The target is the HicA toxin of a bacterial toxin-antitoxin system from Clostridia: MSNLPHITGPELIRALQRLGFYVARRKGSHNFLPHVEDPTRVAVVATHNGETIPPGTLTAILRTAKITVEELRKYI

The starting antibody Fv, numbered sequentially along each of its VH and VL chains: VH: QITLKESGPTLVKPTQTLTLTCTVSGFSLTDYDVHWIRQPPGKALEWLGVIFGGGFARYNAAFMSRLTITKDNSKNQVVLTMNNMDPVDTATYYCARTDIYLLPFDYWGQGTLVTVSS VL: DIQMTQSPSSLSASVGDRVTITCKASQDIDDGLAWYQQKPGKAPKLLIYDASIRHTGVPDRFSGSGYGTDFTFTISSLQPEDIATYFCQQTFSTDATFGQGTKLEIK

This is the structural model for those sequences.
């Protein structure tokens, strides 16, 4: 099992945009990021003022976005 | 200092292809998204599309059949290509940037007027 | 497609007056709204984002409020340099849409 990166919501959104995701809408602190080429790949990222994303939350986001930890690390 | 500047032809004939270049300074195109927005004389602003820091583009559905946005990160350039120009496309064309959070457009180019006529 | 309807389309006021402009969204956009000032022949300048937060360097006389579909922009005491067109933009979606603007003139 690869070690998960310690990143904030903003840092994850930046990496996701490099991977082809974009912020389609925002509701409260939650950002909804579908992929430009495959809208079934979606990330939902909460941005709570500088907080590191909990590991379980990060794992769930990567699963629904269909991104491996290896792919994410290339862009952080 | 953060700047964006549009350059290209100011007069285009109907059916021709428009190519505009946005040259940026003071920030990296890998870190910010750049949008193209136009304003027909005396009318509201119209969003045309965006190129994201990662190099993917998204377009306004009304224009997507004839619009392409590309960039060269090393040259600090974003390029708008718009095919089959028509007199109704006469407008001032702006490039503008946003941060990664769908923040509003915090920096705009000065704009360039493109006139489409015979 | 989120439509932004702005009113009034124009208004005339005296220096020192309180000026109010409204913007309505065709759907709920939370606080995802920005206000811009555009002087003749110039690019827009950001004044307010997230409905109510002043952008850096914007004077205190400019303010915004609202949530959901109904938004208000206020100039508390109009100054001569405030002659411009003002317009809103929804920032709820990457696919930006804009109000048609309010042309503000000084009597």
């Amino acid at each position: 099992m690869s070690n998960l990166p310690h990143i904030t919501g903003p840092e994850l959104i930046r990496a996701l945009q490099r991977l082809g995701f974009y912020v389609a809408r925002r509701k409260g602190s939650h950002n909804f990021l579908p992929h430009v080429e495959d809208p079934t790949r979606v990330a939902v990222v909460a941005t709570h003022n500088g907080e590191t994303i909990p590991p379980g939350t990060l794992t769930a986001i990567l699963r629904t976005a269909k991104i491996t930890v290896e792919e994410l690390r290339k862009y952080i | 200092q953060i700047t964006l500047k549009e350059s290209g032809p100011t007069l285009v004939k109907p059916t021709q292809t428009l190519t505009l270049t946005c040259t940026v300074s003071g920030f990296s195109l890998t870190d910010y998204d750049v949008h193209w927005i136009r304003q027909p004389p005396g009318k509201a602003l119209e969003w045309l599309g965006v190129i994201f820091g990662g190099g993917f583009a998204r377009y306004n559905a009304a224009f997507m059949s004839r619009l392409t946005i590309t960039k060269d990160n090393s040259k600090n350039q974003v390029v708008l290509t718009m095919n089959n120009m028509d007199p109704v496309d006469t407008a001032t064309y702006y490039c503008a940037r946003t941060d990664i959070y769908l923040l509003p457009f915090d920096y705009w180019g000065q704009g360039t007027l493109v006139t489409v006529s015979s | 497609d989120i439509q932004m309807t702005q009113s009034p389309s124009s208004l005339s006021a005296s220096v020192g007056d309180r000026v109010t402009i409204t913007c309505k969204a065709s759907q709920d956009i939370d606080d995802g709204l920005a206000w811009y000032q555009q002087k003749p022949g110039k690019a827009p300048k950001l004044l307010i984002y997230d409905a109510s937060i002043r952008h850096t360097g914007v004077p205190d006389r400019f303010s915004g409020s609202g949530y959901g579909t109904d938004f208000t922009f206020t100039i508390s005491s109009l100054q001569p340099e405030d002659i411009a067109t003002y317009f809103c933009q929804q920032t709820f979606s990457t696919d930006a849409t804009f109000g048609q603007g309010t042309k503000l003139e000084i009597k």

Every structure and outcome here is computed by a predictive model, and none is measured in an experiment.

Problem 1. VH Phe52 rests against target Tyr22, and VH Tyr101 against target Pro10, Ile13 and Thr47. What happens with valine in place of Phe52 and leucine in place of Tyr101?

Solution. The pair is predicted to be neutral, so the starting design remains the running best. Val52 only grazes target Gln17 and Tyr22, and Leu101 loses Ile13. New backbone hydrogen bonds, from VH Gly54 to target Gln17 and VL Thr94 to target Ala24, may offset the lost packing.

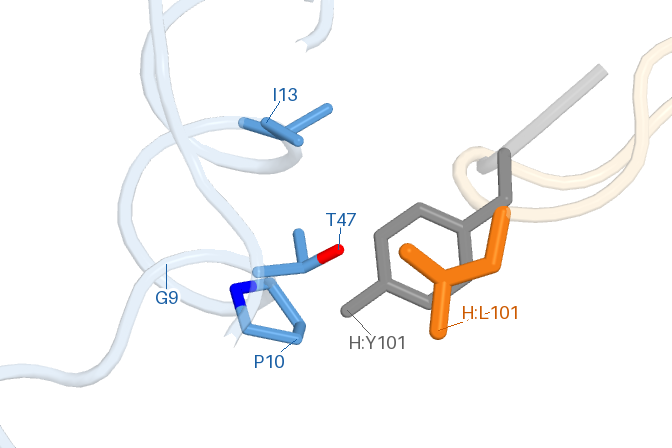
Leucine in place of VH Tyr101, with the old side chain gray, the new one orange, and target residues including Pro10, Ile13 and Thr47 blue. In every panel, a dashed line is a polar contact in that particular model; a bond that most other predictions lack is treated as absent in the text.

Problem 2. VH Leu102 lies against target Val23, while VL Asp50 has no consistent target contact. How does a mutant fare with glycine in place of Leu102 and tyrosine in place of Asp50?

Solution. It is predicted to bind far more weakly and is discarded. Its placement on the target is too uncertain to read contacts. Glycine removes the side chain that covers Val23, a plausible cost, but the tyrosine could also contribute.

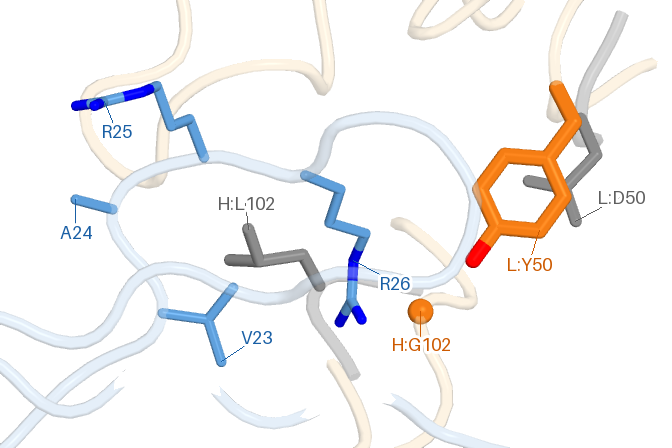
Glycine in place of VH Leu102 and tyrosine in place of VL Asp50, with target Val23 through Arg26.

Problem 3. VH Phe56 covers target Leu19, Gly20, His35, Val36 and Glu37. What follows from tyrosine in place of Phe56, plus glutamate in place of VH Leu102, the neighbor of target Val23?

Solution. Predicted binding is much weaker, and the running best stands. No reliable arrangement of the complex emerges. A charge beside nonpolar Val23 may be costly, although this mutant cannot separate the two mutations.

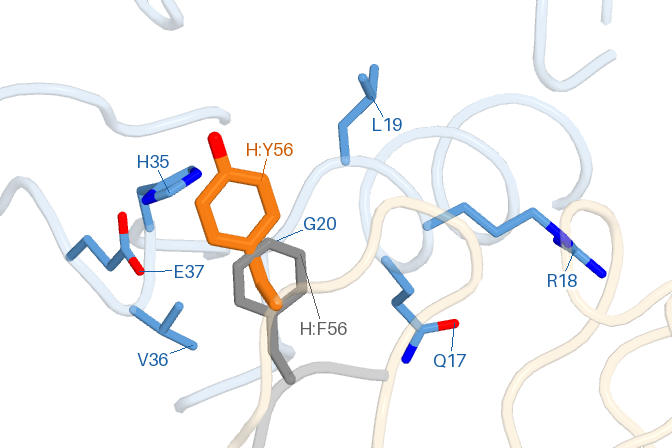
Tyrosine in place of VH Phe56, with target Leu19, Gly20 and His35 through Glu37.

Problem 4. VH Arg58 leans on and hydrogen-bonds to target Tyr22. VL Thr94 also touches Tyr22 and bonds to the backbone of target Val23, which VH Leu102 contacts. What about lysine in place of Arg58 and glutamate in place of both Leu102 and Thr94?

Solution. This is a far poorer predicted binder and is dropped. Its contacts cannot be assigned with confidence. Lysine may not reproduce arginine's flat contact with the ring, and two carboxylates near Val23 may be hard to strip of water.

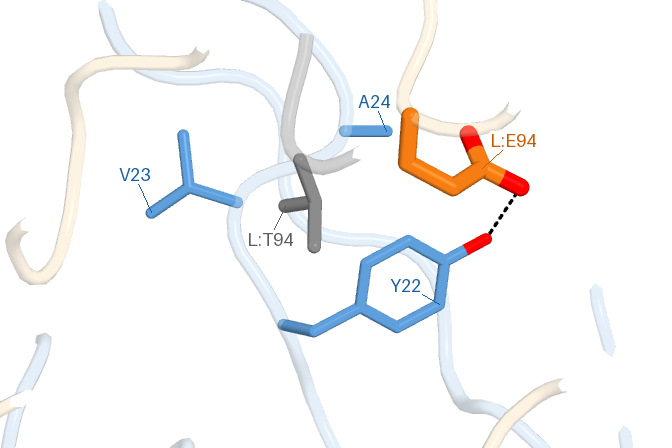
Glutamate in place of VL Thr94, with target Tyr22, Val23 and Ala24.

Problem 5. VH Thr30 makes a backbone hydrogen bond to target Arg18, VH Phe56 covers the target patch around Gly20 and Val36, and VH Ile100 meets target Pro10 and Arg14. What results from aspartate in place of Thr30, histidine in place of Phe56 and alanine in place of Ile100?

Solution. The combination is predicted to impair binding and is not kept. Asp30 and Ala100 only brush the target, and His56 retains just Gly20 and Val36. VH Tyr101 gains a backbone hydrogen bond to target Arg26 and VH Leu102 reaches target Arg25, apparently too little compensation.

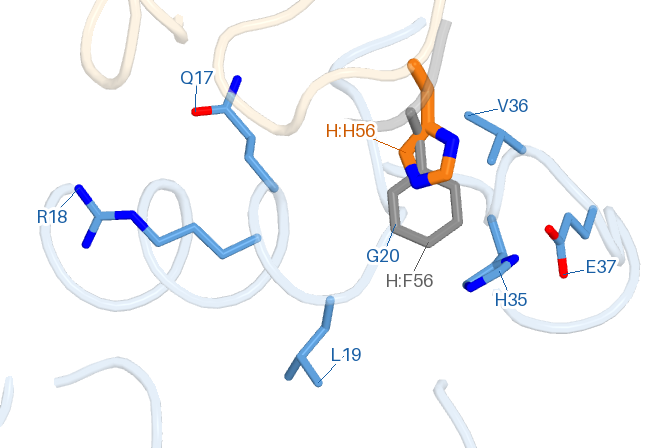
Histidine in place of VH Phe56, with the target patch around Gly20 and Val36.

Problem 6. VH Asp33 hydrogen-bonds to target Gln17, and VL Asp30 to the backbone of target Gly28. What does asparagine in place of each aspartate do?

Solution. The pair is predicted to be deleterious, leaving the running best unchanged. The mutant's position on the target is uncertain. Removing two negative charges opposite an arginine-rich surface may reduce attraction, but neither mutation can be singled out.

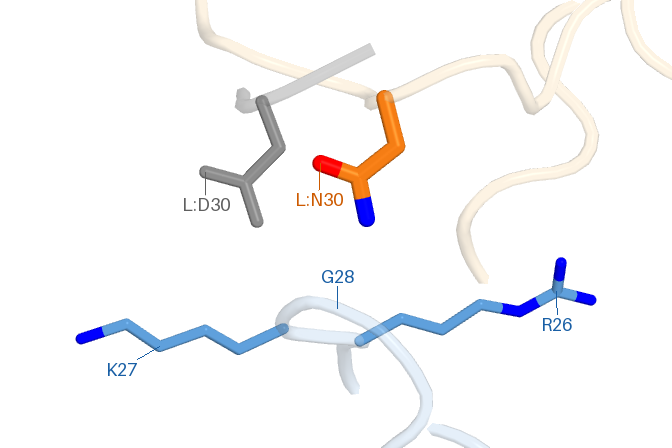
Asparagine in place of VL Asp30, with target Arg26, Lys27 and Gly28.

Problem 7. VH Asp31 forms salt bridges with target Arg14 and Arg18, near the bond from VH Asp33 to target Gln17. What happens with proline in place of Asp31 and threonine in place of Asp33?

Solution. The mutant is predicted to bind much more weakly and is set aside. There is no trustworthy structure to inspect. Proline cannot form those salt bridges and may distort the loop, while threonine removes another negative charge.

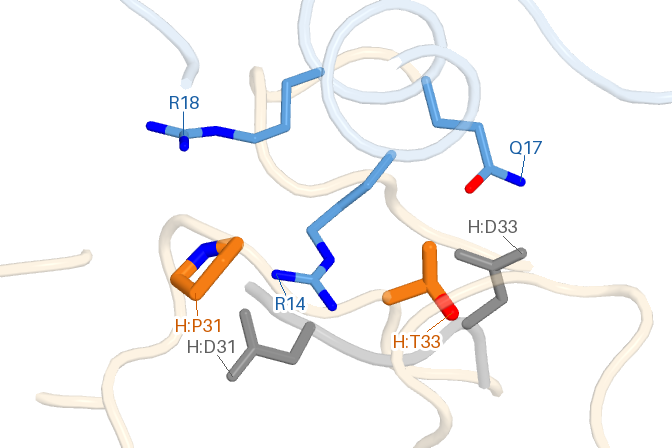
Proline in place of VH Asp31 and threonine in place of VH Asp33, with target Arg14, Gln17 and Arg18.

Problem 8. VH Asp33 bonds to target Gln17, VH Leu102 contacts target Val23, and VL Ser93 grazes target Ala24. What comes of asparagine in place of Asp33, glutamine in place of Leu102 and threonine in place of Ser93?

Solution. Predicted binding is stronger, and this mutant becomes the running best. Each new residue only lightly touches its predecessor's partner, so the contacts do not explain the gain. Evidently, in this combination, VH position 33 need not be charged and VH position 102 need not be hydrophobic.

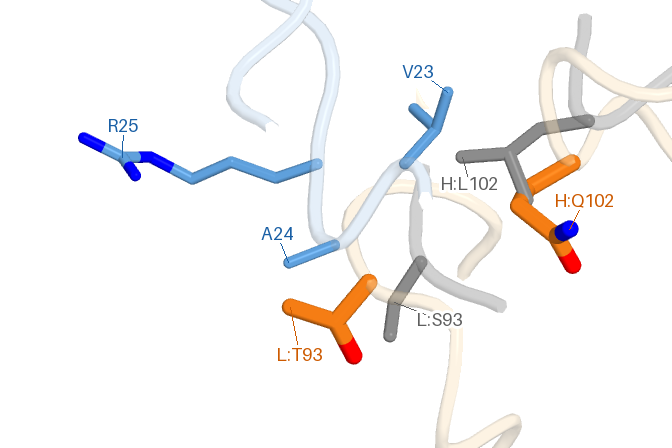
Glutamine in place of VH Leu102 and threonine in place of VL Ser93, with target Val23, Ala24 and Arg25.

Problem 9. In the running best, VL Asp30 has no persistent target contact. What is the effect of tryptophan in place of Asp30?

Solution. The mutation is predicted to impair binding, so aspartate stays. Trp30 lies against target Lys27, VH Asp31 gains a salt bridge to target Arg18, and VL Phe92 gains a backbone hydrogen bond with target Arg26. These additions do not explain the loss, which may reflect removing a negative charge near a basic stretch of the target.

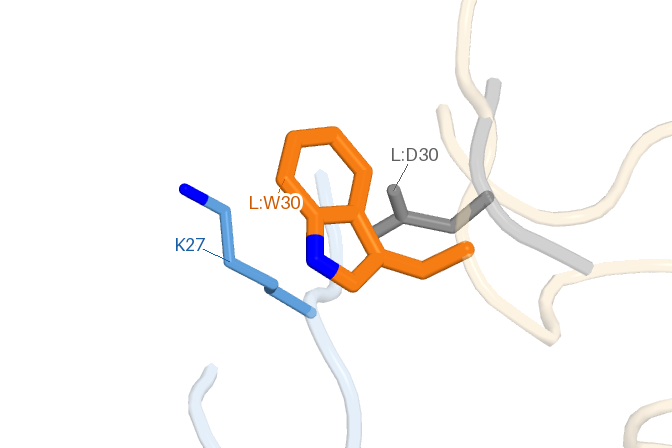
Tryptophan in place of VL Asp30, with target Lys27.

Problem 10. VH Phe56 now sits against target Leu19, Gly20 and Val36. How does glutamine in place of Phe56 fare?

Solution. The mutant is a poorer predicted binder and is not retained. Gln56 keeps Gly20 and Val36 but loses Leu19. A flexible polar side chain probably covers this largely nonpolar patch less well than a broad ring.

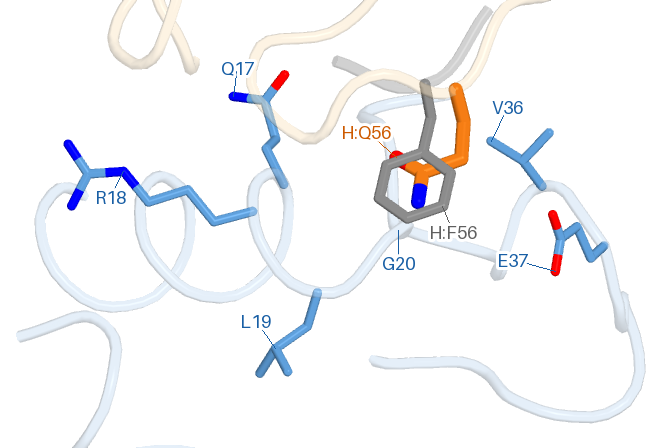
Glutamine in place of VH Phe56, with target Leu19, Gly20 and Val36.

Problem 11. VH Gly53 makes no regular contact with the target. What follows from isoleucine in place of Gly53?

Solution. The mutation is predicted to improve binding and joins the running best. Ile53 nestles against target Gln17 and Arg18, and VH Phe52 gains contact with target Val36. The added side chain probably fills vacant space beside the target helix, where even polar residues offer carbon stems for packing.

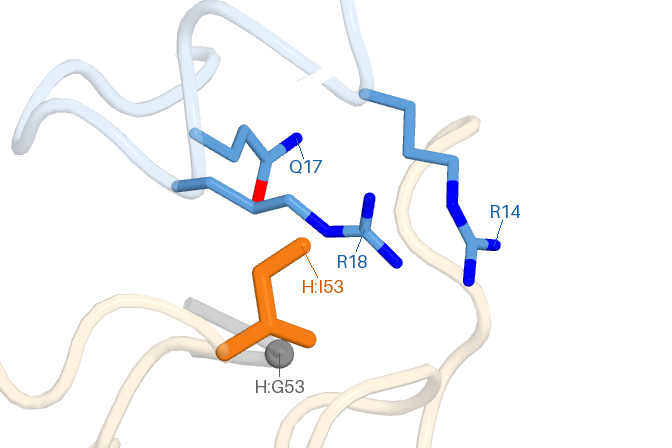
Isoleucine in place of VH Gly53, with target Arg14, Gln17 and Arg18.

Problem 12. VL Phe92 now skims target Ala24, Arg25 and Arg26, and VL Thr94 hydrogen-bonds to the backbone of target Val23. What about tyrosine in place of Phe92 and serine in place of Thr94?

Solution. This mutant is predicted to bind more tightly, and both mutations are carried forward. Tyr92 settles against Arg25, while the backbone of Ser94 hydrogen-bonds to that of Ala24. The loop may fit the target strand more closely, though either mutation could be responsible.

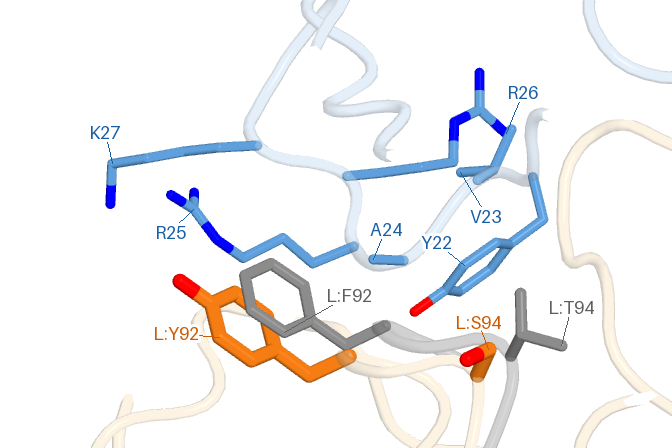
Tyrosine in place of VL Phe92 and serine in place of VL Thr94, with target Tyr22 through Lys27.

Problem 13. VH Gly54 lightly touches target Gln17 and Arg18, and VH Phe56 spans target Leu19, Gly20 and His35 through Glu37. What happens with alanine in place of Gly54 and tyrosine in place of Phe56?

Solution. Predicted binding is about the same, and neither mutation is kept. Ala54 rests on Arg18, while Tyr56 holds the patch except for Leu19. A small gain and a small loss may cancel.

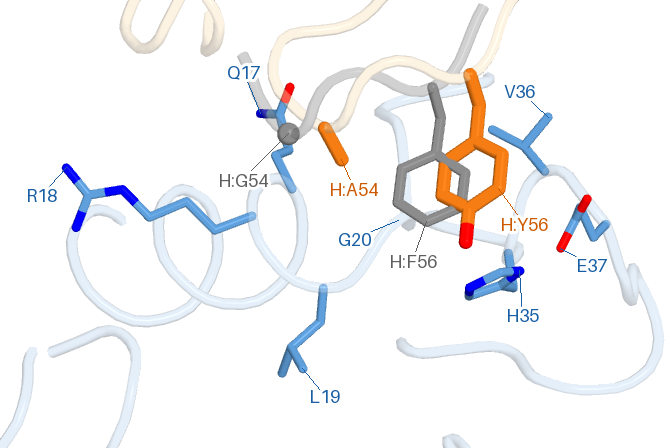
Alanine in place of VH Gly54 and tyrosine in place of VH Phe56, with target Gln17 through Gly20 and His35 through Glu37.

Problem 14. VH Phe56 covers that same patch, and VH Ala57 brushes target Val36. What results from tyrosine in place of Phe56 and threonine in place of Ala57?

Solution. The pair is predicted to be neutral, so the running best stands. Tyr56 loses target His35, and Thr57 still only brushes Val36, suggesting that its extra bulk buries little surface.

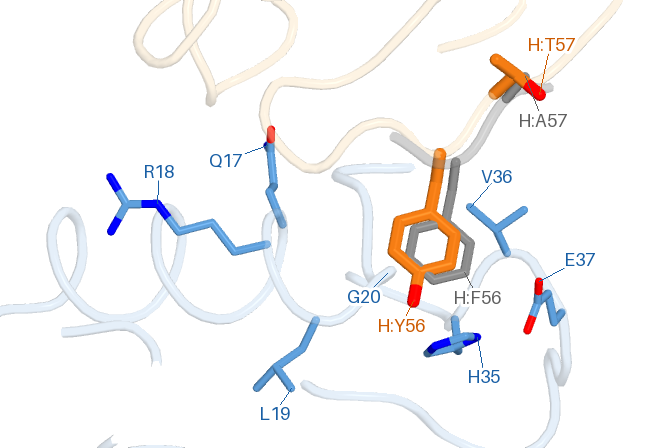
Tyrosine in place of VH Phe56 and threonine in place of VH Ala57, with the target patch around Gly20 and Val36.

Problem 15. Against target Leu19, Gly20 and His35 through Glu37, what does tyrosine in place of VH Phe56 do alone?

Solution. Predicted binding is essentially unchanged, and phenylalanine stays. Tyrosine keeps the same contacts, so the shared ring seems to be what matters. This points to glutamate at VH position 102 as the likelier cause of the loss in Problem 3, although the surrounding design has since changed.

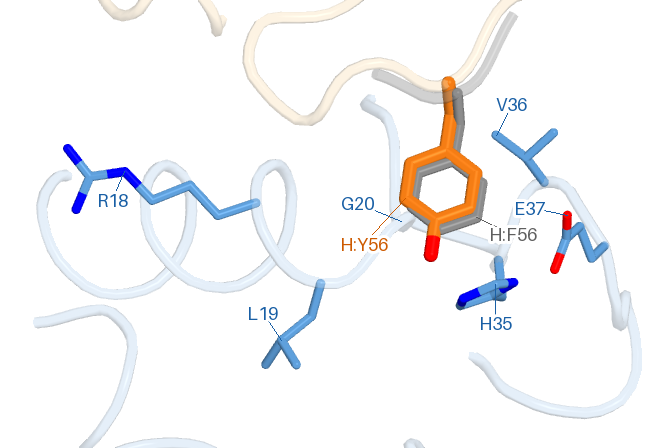
Tyrosine in place of VH Phe56, with target Arg18 through Gly20 and His35 through Glu37.

Problem 16. VH Ala57 grazes target Val36, and VH Leu103 has no lasting target contact. What comes of arginine in place of Ala57 and lysine in place of Leu103?

Solution. The mutant is predicted to bind about as tightly and is not adopted. Arg57 remains at the fringe of Val36, while Lys103 comes near the like charge of target Arg26. Any repulsion appears small or offset, perhaps because these flexible side chains can reach water.

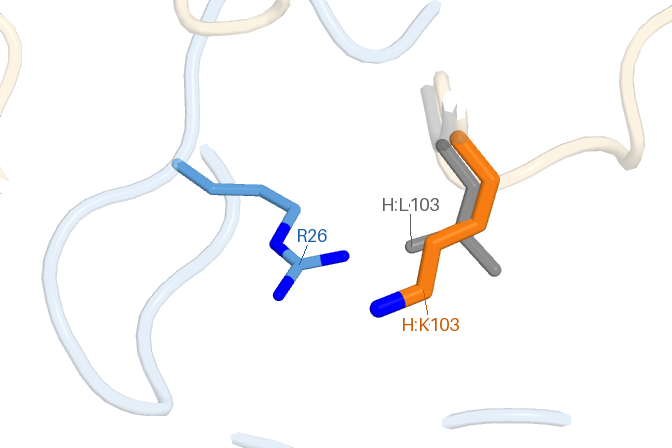
Lysine in place of VH Leu103, with target Arg26.

Problem 17. VH Tyr101 contacts target Pro10 and Ile13 and makes a backbone hydrogen bond to target Arg26. VH Pro104 has no consistent target contact. What happens with aspartate in place of Tyr101 and tyrosine in place of Pro104?

Solution. The pair is predicted to be beneficial and enters the running best. Asp101 loses Pro10 but keeps the other interactions, and Tyr104 finds no steady target partner. VH Gln102 now hydrogen-bonds to Arg26, VH Leu103 lies against it, and VH Asp31 adds a backbone hydrogen bond to target Arg14. Replacing proline may let the loop resettle, and aspartate may suit the nearby positive charge, but neither effect is isolated.

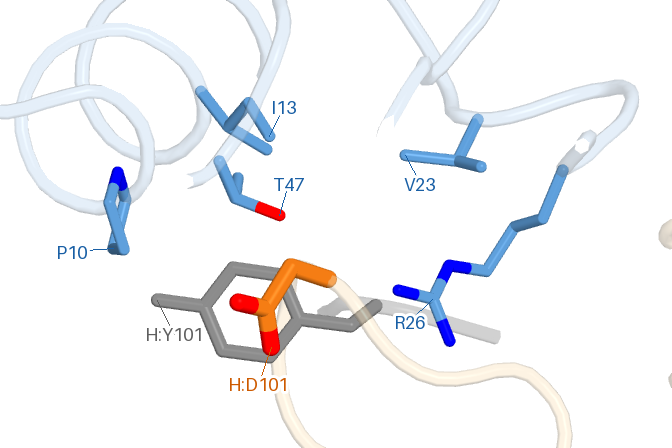
Aspartate in place of VH Tyr101, with target Pro10, Ile13, Val23, Arg26 and Thr47.

This last mutant is the overall best, a far better predicted binder than the start, with a confidently modelled interface. It carries VH Asn33, Ile53, Asp101, Gln102 and Tyr104, and VL Tyr92, Thr93 and Ser94.

Its sequence: VH: QITLKESGPTLVKPTQTLTLTCTVSGFSLTDYNVHWIRQPPGKALEWLGVIFIGGFARYNAAFMSRLTITKDNSKNQVVLTMNNMDPVDTATYYCARTDIDQLYFDYWGQGTLVTVSS VL: DIQMTQSPSSLSASVGDRVTITCKASQDIDDGLAWYQQKPGKAPKLLIYDASIRHTGVPDRFSGSGYGTDFTFTISSLQPEDIATYFCQQTYTSDATFGQGTKLEIK

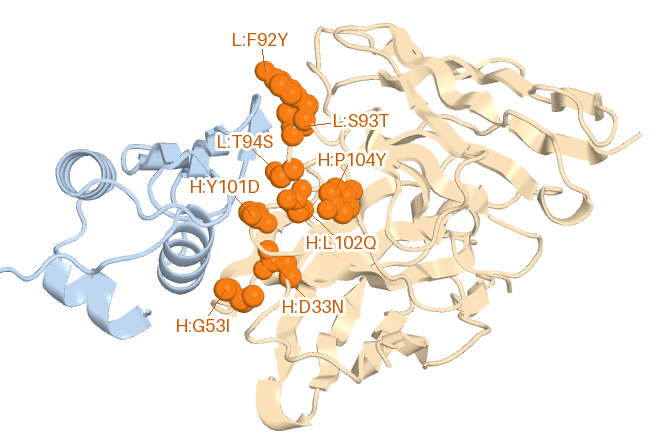
The whole final complex, with the target pale blue, the binder pale orange, and side chains that differ from the start as orange spheres.

Along the target helix from Ile13 to Arg18, the predictions favor an acid at VH 31 facing Arg14, a hydrogen-bonding partner for Gln17 at VH 33, and hydrophobic bulk at VH 53 and 100. Isoleucine at VH 53 is the only gain traced to a single mutation. Over target Gly20 and Val36 they favor phenylalanine or tyrosine at VH 56, with VH Phe52 and Arg58 covering neighboring target Tyr22.

Along target Val23 to Lys27, they favor backbone hydrogen bonds from an aromatic residue at VL 92 and a small one at VL 94, and an acid at VL 30, which ends in a salt bridge with Lys27. VH Asp101, Gln102 and Leu103 gather around target Arg26.

The predictions disfavor glutamine at VH 56 and tryptophan at VL 30. On the less certain evidence of combined mutations, they also argue against proline at VH 31 and against glycine or glutamate at VH 102, where a sizable uncharged side chain appears to fit best.